# Tuning an antibody Fv against a charged patch of Rpo11

This site on DNA-directed RNA polymerase subunit Rpo11 poses a problem of mixed charge. An acidic loop lies near a lysine-bearing loop, and the flanking helices add arginines, a glutamate and a tryptophan. A binder must compensate these polar groups for the water it displaces, and a charge that attracts one part of the site can repel another.

Target sequence: MELKVLEKGKDFIKIEVKGESISFINLIKEELWNDENVSEAAWIKEHPYMAEPKLFVKMKGKAKPEVAIERAIKRISVKLKELEGEFKRALKD

Starting Fv: VH: QVQLVQSGAEVKKPGSSVKVSCKASGGTSTRVFLHWVRQAPGQGLEWIGRINPYNGVTNYNQKFKGRATITADKSTSTAYMELSSLRSEDTAVYYCARKDPRSSGIFEYWGQGTLVTVSS VL: QIQLTQSPSSLSASVGDRVTITCSASSSEYDLYWYQQKPGKAPKAWIYYASKLQSGVPSRFSGSGSGTDYTLTISSLQPEDFATYYCQQIDGALPTFGGGTKVEIK

In silico complex, binder last:
Amino acid sequence: MELKVLEKGKDFIKIEVKGESISFINLIKEELWNDENVSEAAWIKEHPYMAEPKLFVKMKGKAKPEVAIERAIKRISVKLKELEGEFKRALKD
Amino acid sequence: QVQLVQSGAEVKKPGSSVKVSCKASGGTSTRVFLHWVRQAPGQGLEWIGRINPYNGVTNYNQKFKGRATITADKSTSTAYMELSSLRSEDTAVYYCARKDPRSSGIFEYWGQGTLVTVSS
Amino acid sequence: QIQLTQSPSSLSASVGDRVTITCSASSSEYDLYWYQQKPGKAPKAWIYYASKLQSGVPSRFSGSGSGTDYTLTISSLQPEDFATYYCQQIDGALPTFGGGTKVEIK
Repeated sequence: MELKVLEKGKDFIKIEVKGESISFINLIKEELWNDENVSEAAWIKEHPYMAEPKLFVKMKGKAKPEVAIERAIKRISVKLKELEGEFKRALKD
Repeated sequence: QVQLVQSGAEVKKPGSSVKVSCKASGGTSTRVFLHWVRQAPGQGLEWIGRINPYNGVTNYNQKFKGRATITADKSTSTAYMELSSLRSEDTAVYYCARKDPRSSGIFEYWGQGTLVTVSS
Repeated sequence: QIQLTQSPSSLSASVGDRVTITCSASSSEYDLYWYQQKPGKAPKAWIYYASKLQSGVPSRFSGSGSGTDYTLTISSLQPEDFATYYCQQIDGALPTFGGGTKVEIK
């Protein structure tokens, strides 16, 4: 996985995500919609197999898109840890 | 446009539970969170938690984690907040509130409030 | 975690007075909102993005501030302005209200 910031403004960021599937980017995009300071989150792939997927995030007010992305990633990590714990518990039942 | 109508006042005994409803009407977006806020007599506003009715994702104030349960029924456009193990300090007016998703993010829409009284 | 400190907790003022209330935030990362609440009523959205008035809010109200220090000012207090005012910030998912400032007549 390799990230490249393609474009960054005061209230938005566009990131190219090399070596990852659209499904992985979509997980991040859907989690960003749980941040009430996010006005837009979308993934973009200009060509089905020739282009790398990109993530676009736009914020409301003075909220920063990089902070929203970091927090979305942290929430995903917490969910994965919770899933691991529930799976271990289910194996004991 | 958007109207939030809450269930009526309730009187409860300590140790019991209460479930307050909030029905939304008018231009409701599927991605808009519904929040619950309470206010004890003479006191300030206290955030309890929220739910996204589209996907069921909830977040709670740490103070209420384990006692508060927020749910939603998309088919009736109704959200619920249940508070268990009630104590006298849970006596408060309970509000539901939400934002206009296309504007500033301020809580523009509030229910009329539901008084919950917890007495021995 | 956001902490909001409002000052004063209450004040008494006369019609026509200039009133200033303050909100001190522990973080500069989030937008600041103000609400007006009258007894027995739900809060009303009042000022957003620190300084922008909600529709229907009289022009005698103004908000200012940036970073961590914010004010709500009423240039000439009217009878209908006697209420409690709350500031708020939202940390992505988690709103925090200030303790409120009660504006009383006399």

Numbering runs sequentially along each chain and follows no antibody convention. All structures and binding changes here come from a computational model's assessment of each variant, and none is measured.

At the start, heavy F33, H35, R50 and K99 surround target E36, while the light chain reaches target K62 and R71. Each trial alters the best design so far, called the working design.

## Trial 1: light Y30->F + light I90->R

Light Y30 hydrogen-bonds to target R71 and, through its backbone, to target K62. Light I90 only grazes target N37. The prediction places this pair below the working design.

The variant has no reliable pose, so any reason is tentative. Phenylalanine lacks the hydroxyl for bonding to R71, and the new arginine may bring unwelcome positive charge near that same target residue.

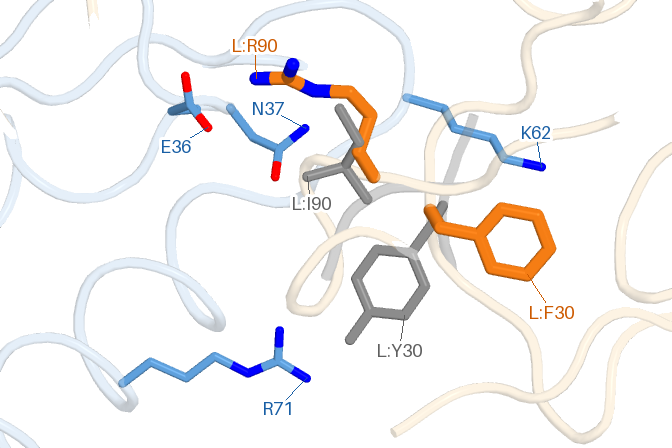
Light Y30->F and I90->R are laid onto the earlier pose near target E36, N37, K62 and R71, with old side chains gray, new ones orange and target residues blue. Here and below, any dashes link polar atoms that lie close in one sampled model; some don't hold up in repeat predictions, and the text doesn't count them.

## Trial 2: heavy R31->L + light E29->V

Heavy R31 forms a salt bridge with target E30 and rests against target W33. Light E29 brushes target K62 and A63. The variant's predicted affinity is lower than the working design's.

Its contacts are uncertain. Leucine could still lie against a tryptophan but cannot pair with a glutamate, which may explain part of the loss.

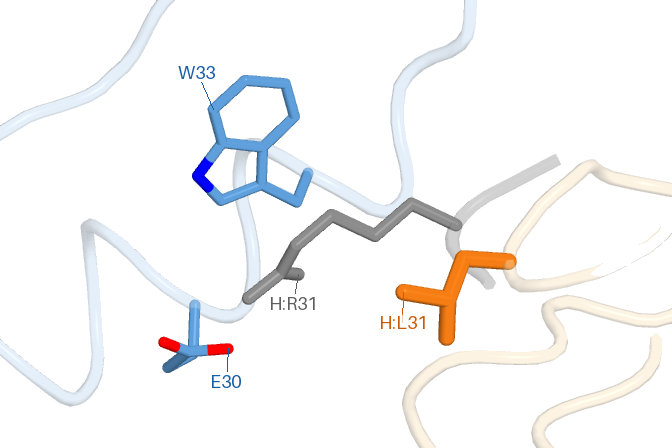
Heavy R31->L is overlaid on the earlier pose beside target E30 and W33.

## Trial 3: light D31->W + light D91->Q

Light D31 lies against target G61 and K62 and hydrogen-bonds to the K62 backbone. Light D91 makes a salt bridge with target R71. What these replacements do to modelled binding is reduce it sharply.

No dependable placement emerges. Both remove acids facing a basic region, and tryptophan may also be too bulky beside the target loop.

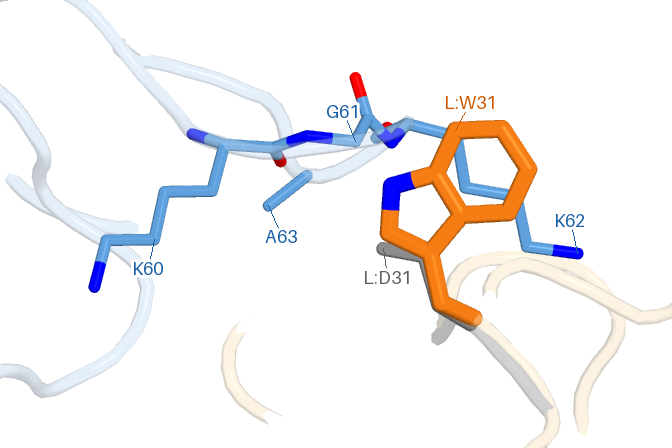
Light D31->W is superimposed on the earlier pose near target K60, G61, K62 and A63.

## Trial 4: heavy N55->D + light Y30->F

Heavy N55 has only marginal contact with target N34, while light Y30 bonds to target K62 and R71. Relative to the working design, the pair makes the predicted interaction much weaker.

The geometry is again unresolved. The added aspartate may be repelled by the acidic loop. Both trials containing light Y30->F lose, which casts suspicion on removing the hydroxyl, although neither tests it alone.

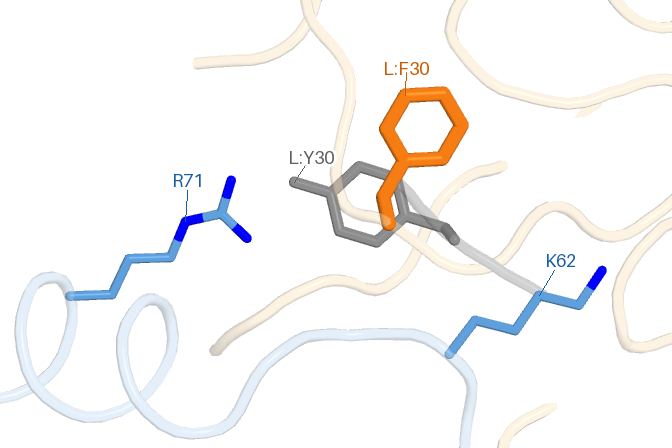
Light Y30->F is shown with target K62 and R71.

## Trial 5: heavy R31->N + light S28->Y

Heavy R31 engages target E30 and W33, and the backbone of light S28 hydrogen-bonds to target K62. The calculation puts the variant far below the working design.

Without a trustworthy pose, only general chemistry offers a reason. Asparagine has neither arginine's charge nor its reach. Tyrosine could keep a backbone bond in principle, but its bulk might shift the loop.

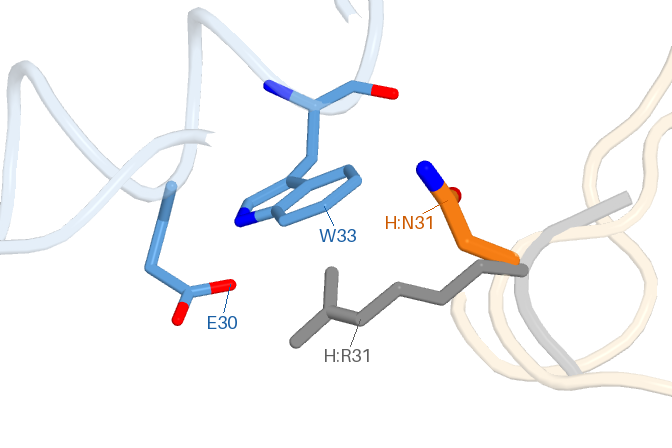
Heavy R31->N is laid onto the earlier pose next to target E30 and W33.

## Trial 6: heavy F33->M + light D91->G

Heavy F33 sits against target N34 and E36, and light D91 pairs with target R71. Computed affinity comes out lower than that of the working design.

The model settles on no clear arrangement. Flexible methionine may replace a flat ring poorly, while glycine gives up the salt bridge and may loosen CDR-L3.

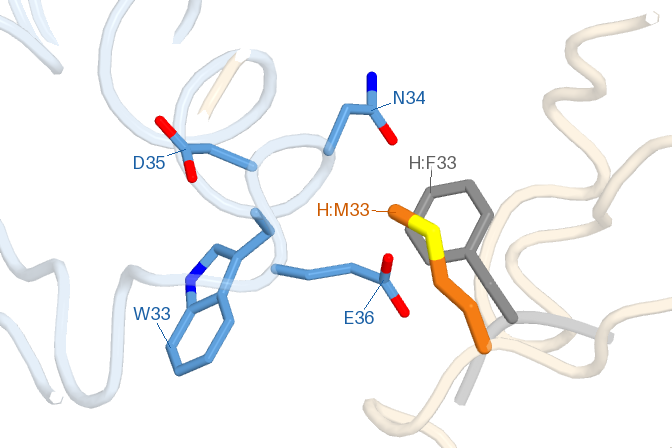
Heavy F33->M appears with target W33, N34, D35 and E36.

## Trial 7: light K52->N + light D91->Y

Light K52 has no persistent target contact, whereas light D91 holds target R71. The expected effect on binding is a reduction, so the starting Fv remains the working design.

New contacts cannot be assigned. Glutamine, glycine and tyrosine at light 91 all appear in losing pairs, suggesting that the negative charge matters.

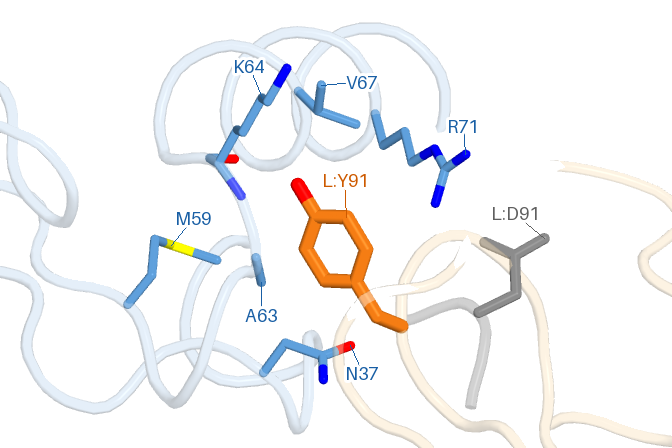
Light D91->Y is overlaid on the earlier pose among target residues including N37, V67 and R71.

## Trial 8: heavy K99->N + light Y49->M

Heavy K99, in CDR-H3, presses against target E36 and forms a salt bridge with it. Light Y49 rests on target G61. Together the replacements make the predicted interaction much stronger, and both enter the working design.

Heavy N99 hydrogen-bonds to target E36, while light M49 has no lasting contact. Heavy N52 gains a bond to target N34, and heavy P101 settles against E36. On the other hand, light S28 and D31 lose their bonds to target K62, and heavy R31 nears the like-charged target K29.

Since heavy R50 already offers E36 a positive partner, a small neutral donor may be cheaper to bury than lysine. This trial cannot separate the replacements, however.

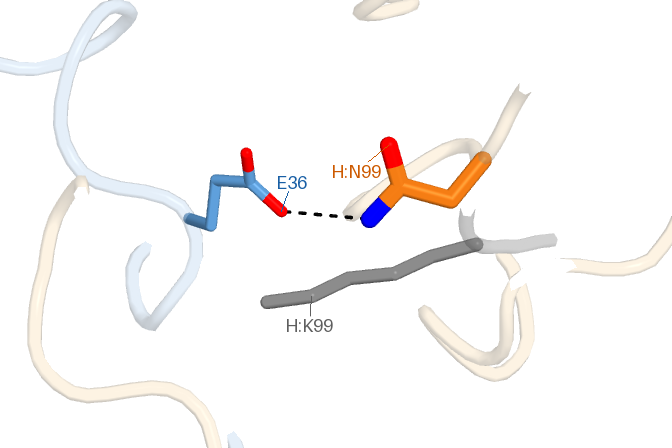
Heavy K99->N is shown beside target E36.

## Trial 9: heavy G105->P + light A93->I

Heavy G105 in CDR-H3 scarcely reaches target K60, and light A93 in CDR-L3 just skims target N34. The prediction ranks this variant above the working design, and both replacements are carried forward.

Heavy P105 now fits against target E36 and K60, and light I93 against target N34 and R75. Light S28 and D31 recover their bonds to target K62, while heavy N52 and V57 lose contacts with N34, and heavy P101 with E36. The larger side chains plausibly fill spare room, and proline may also stiffen its loop.

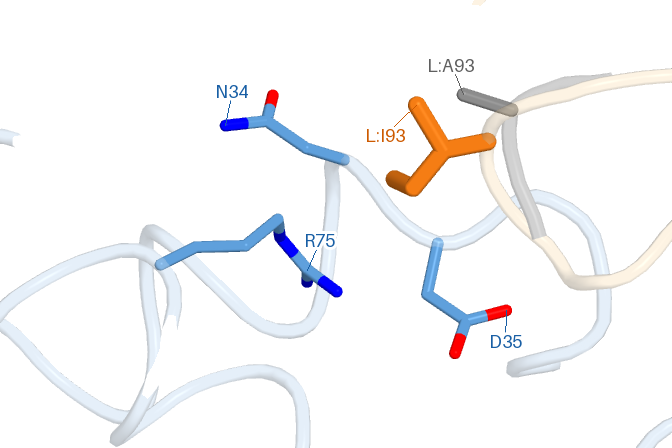
Light A93->I is shown with target N34, D35 and R75.

## Trial 10: light I90->V + light G92->S

Both residues hydrogen-bond through their backbones, light I90 to target N37 and light G92 to the backbone of target E36. The variant's modelled affinity is lower than the working design's.

Those bonds survive, serine adds a bond to target D35, and valine touches E36. However, heavy F33 loses its packing against E36, and heavy P105 against target K60. A local gain may thus disturb the fit elsewhere.

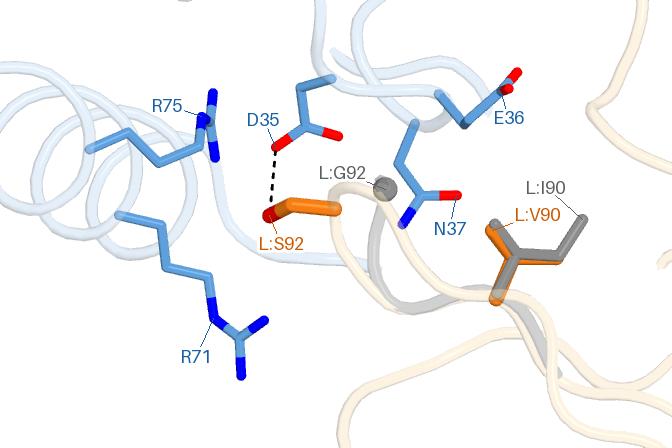
Light I90->V and G92->S appear with target D35, E36, N37, R71 and R75.

## Trial 11: heavy P101->Y + light P95->A

The backbone of heavy P101 bonds to target K60, and light P95 makes no regular contact. The pair does essentially nothing to predicted binding and is not kept.

Tyrosine retains the backbone bond and reaches target W33, but heavy P105 slips from target K60 and light I93 from target N34. Gains and losses may cancel.

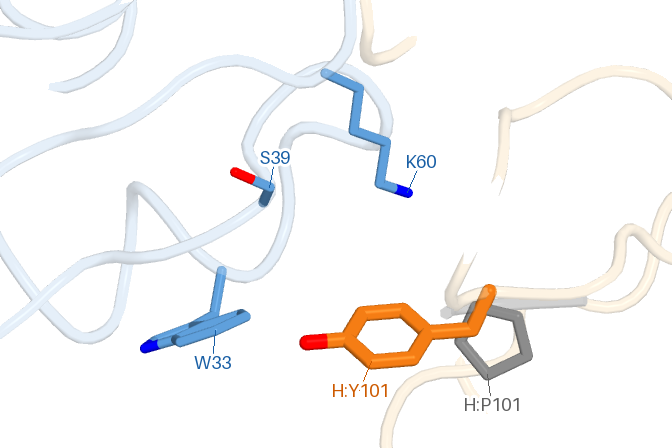
Heavy P101->Y is shown near target W33, S39 and K60.

## Trial 12: heavy L34->I + light M49->Y

Heavy L34 has no stable target contact, while light M49 now leans on target K60. The computed interaction is neither clearly stronger nor weaker, so the working design stands.

The restored tyrosine lies against target G61, and heavy I34 stays out of contact. Heavy R31 trades its salt bridge with target E30 for a bond to the target W33 backbone. These exchanges seem roughly equivalent.

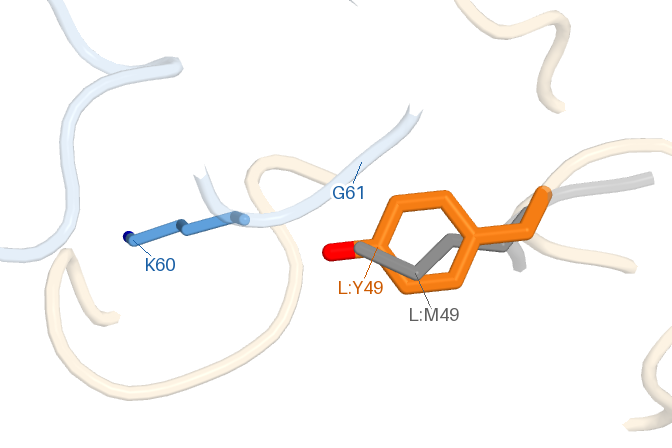
Light M49->Y is shown beside target K60 and G61.

## Trial 13: light M49->Y + light L94->T

Light M49 touches target K60, and light L94 has no consistent partner on the target. Modelling places the variant about level with the working design, which is retained.

Tyrosine meets target G61 and bonds to the K60 backbone, while threonine adds no contact. This second neutral reversal suggests that the gain in trial 8 owes more to heavy N99 than to light M49.

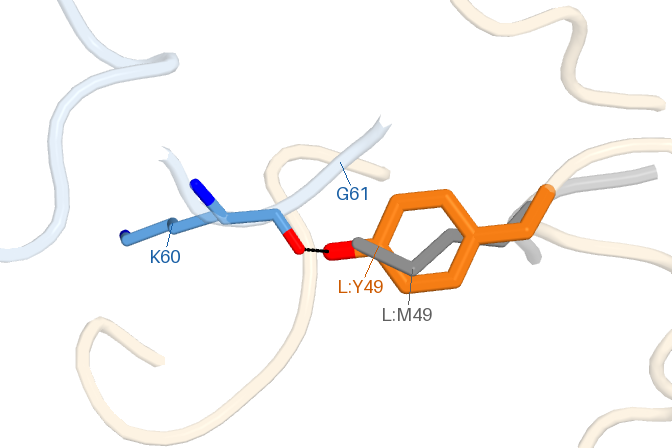
Light M49->Y in this variant appears with target K60 and G61.

## Trial 14: heavy N99->K + light G92->Y

Heavy N99 hydrogen-bonds to target E36, and light G92 bonds to it backbone to backbone. Predicted affinity is far lower than that of the working design.

Lysine regains its salt bridge but sits close to the positive target K60. Tyrosine keeps the backbone bond and presses against target D35, A68 and R71, while heavy F33 loses its packing with E36, and light Y30 with target A63. Charge repulsion, crowding or both may be responsible. Notably, both variants that replace light G92 lose the same heavy F33 contact.

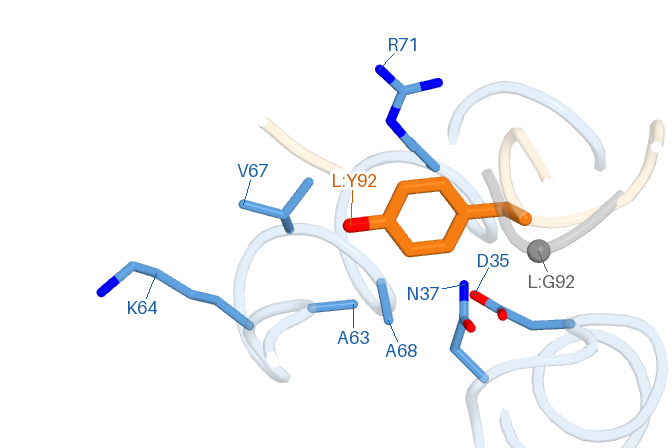
Light G92->Y is shown among target residues including D35, A68 and R71.

## Trial 15: heavy S103->D + light E29->P

Heavy S103 lightly touches target K60, and light E29 skirts target K62, A63 and V67. The pair greatly reduces modelled binding and is discarded.

Aspartate forms no salt bridge with K60, and proline has no steady contact. Heavy H35 and light Y30 gain some packing, but light S28, D31 and M49 lose contacts with target K62, G61 and K60, respectively. Proline may reshape CDR-L1 and displace its neighbours.

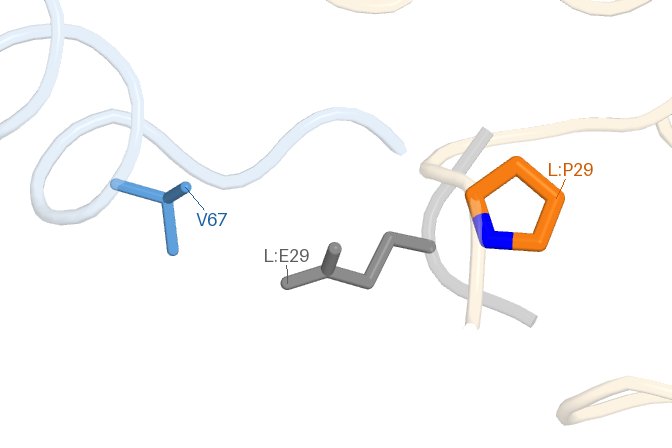
Light E29->P is shown with target V67.

## The resulting design

The best design comes from trial 9 and carries heavy K99->N + heavy G105->P + light Y49->M + light A93->I. It is predicted to bind far better than the start, with a confidently modelled interface.

Final Fv: VH: QVQLVQSGAEVKKPGSSVKVSCKASGGTSTRVFLHWVRQAPGQGLEWIGRINPYNGVTNYNQKFKGRATITADKSTSTAYMELSSLRSEDTAVYYCARNDPRSSPIFEYWGQGTLVTVSS VL: QIQLTQSPSSLSASVGDRVTITCSASSSEYDLYWYQQKPGKAPKAWIYMASKLQSGVPSRFSGSGSGTDYTLTISSLQPEDFATYYCQQIDGILPTFGGGTKVEIK

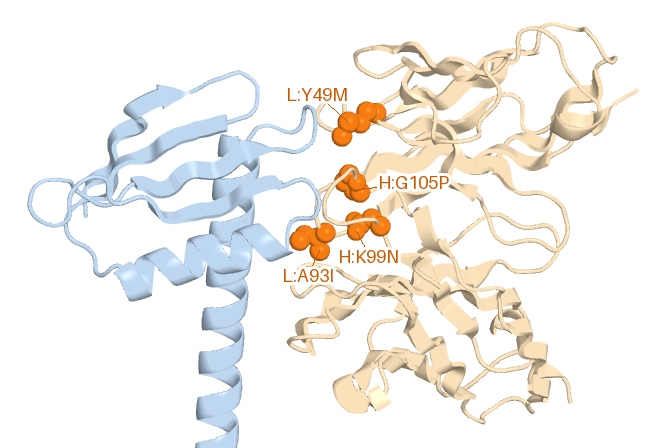
The final complex shows the target in pale blue and the binder in pale orange, with side chains that differ from the start as orange spheres.

## What this target wants from a binder

Because every trial pairs replacements, preferences at single positions are inferences. The predictions favor enclosing target E36 with a positive charge at heavy R50, hydrogen-bond donors at heavy H35 and N99, and a ring at heavy F33. Nearby, they favor moderate nonpolar bulk at heavy P105 and light I93.

Around that core, they favor complementary charges, with heavy R31 facing target E30 and light D91 facing target R71. They also favor keeping tyrosine at light 30 and the bonds from light S28, D31 and Y70 to target K62. Light 49 accepts methionine or tyrosine.

The predictions argue against lysine at heavy 99, a side chain at light 92, proline at light 29 and bulky rings at light 28 or 31. Added contacts appear to help only when the fit around target E36 and the lysine-bearing loop largely survives.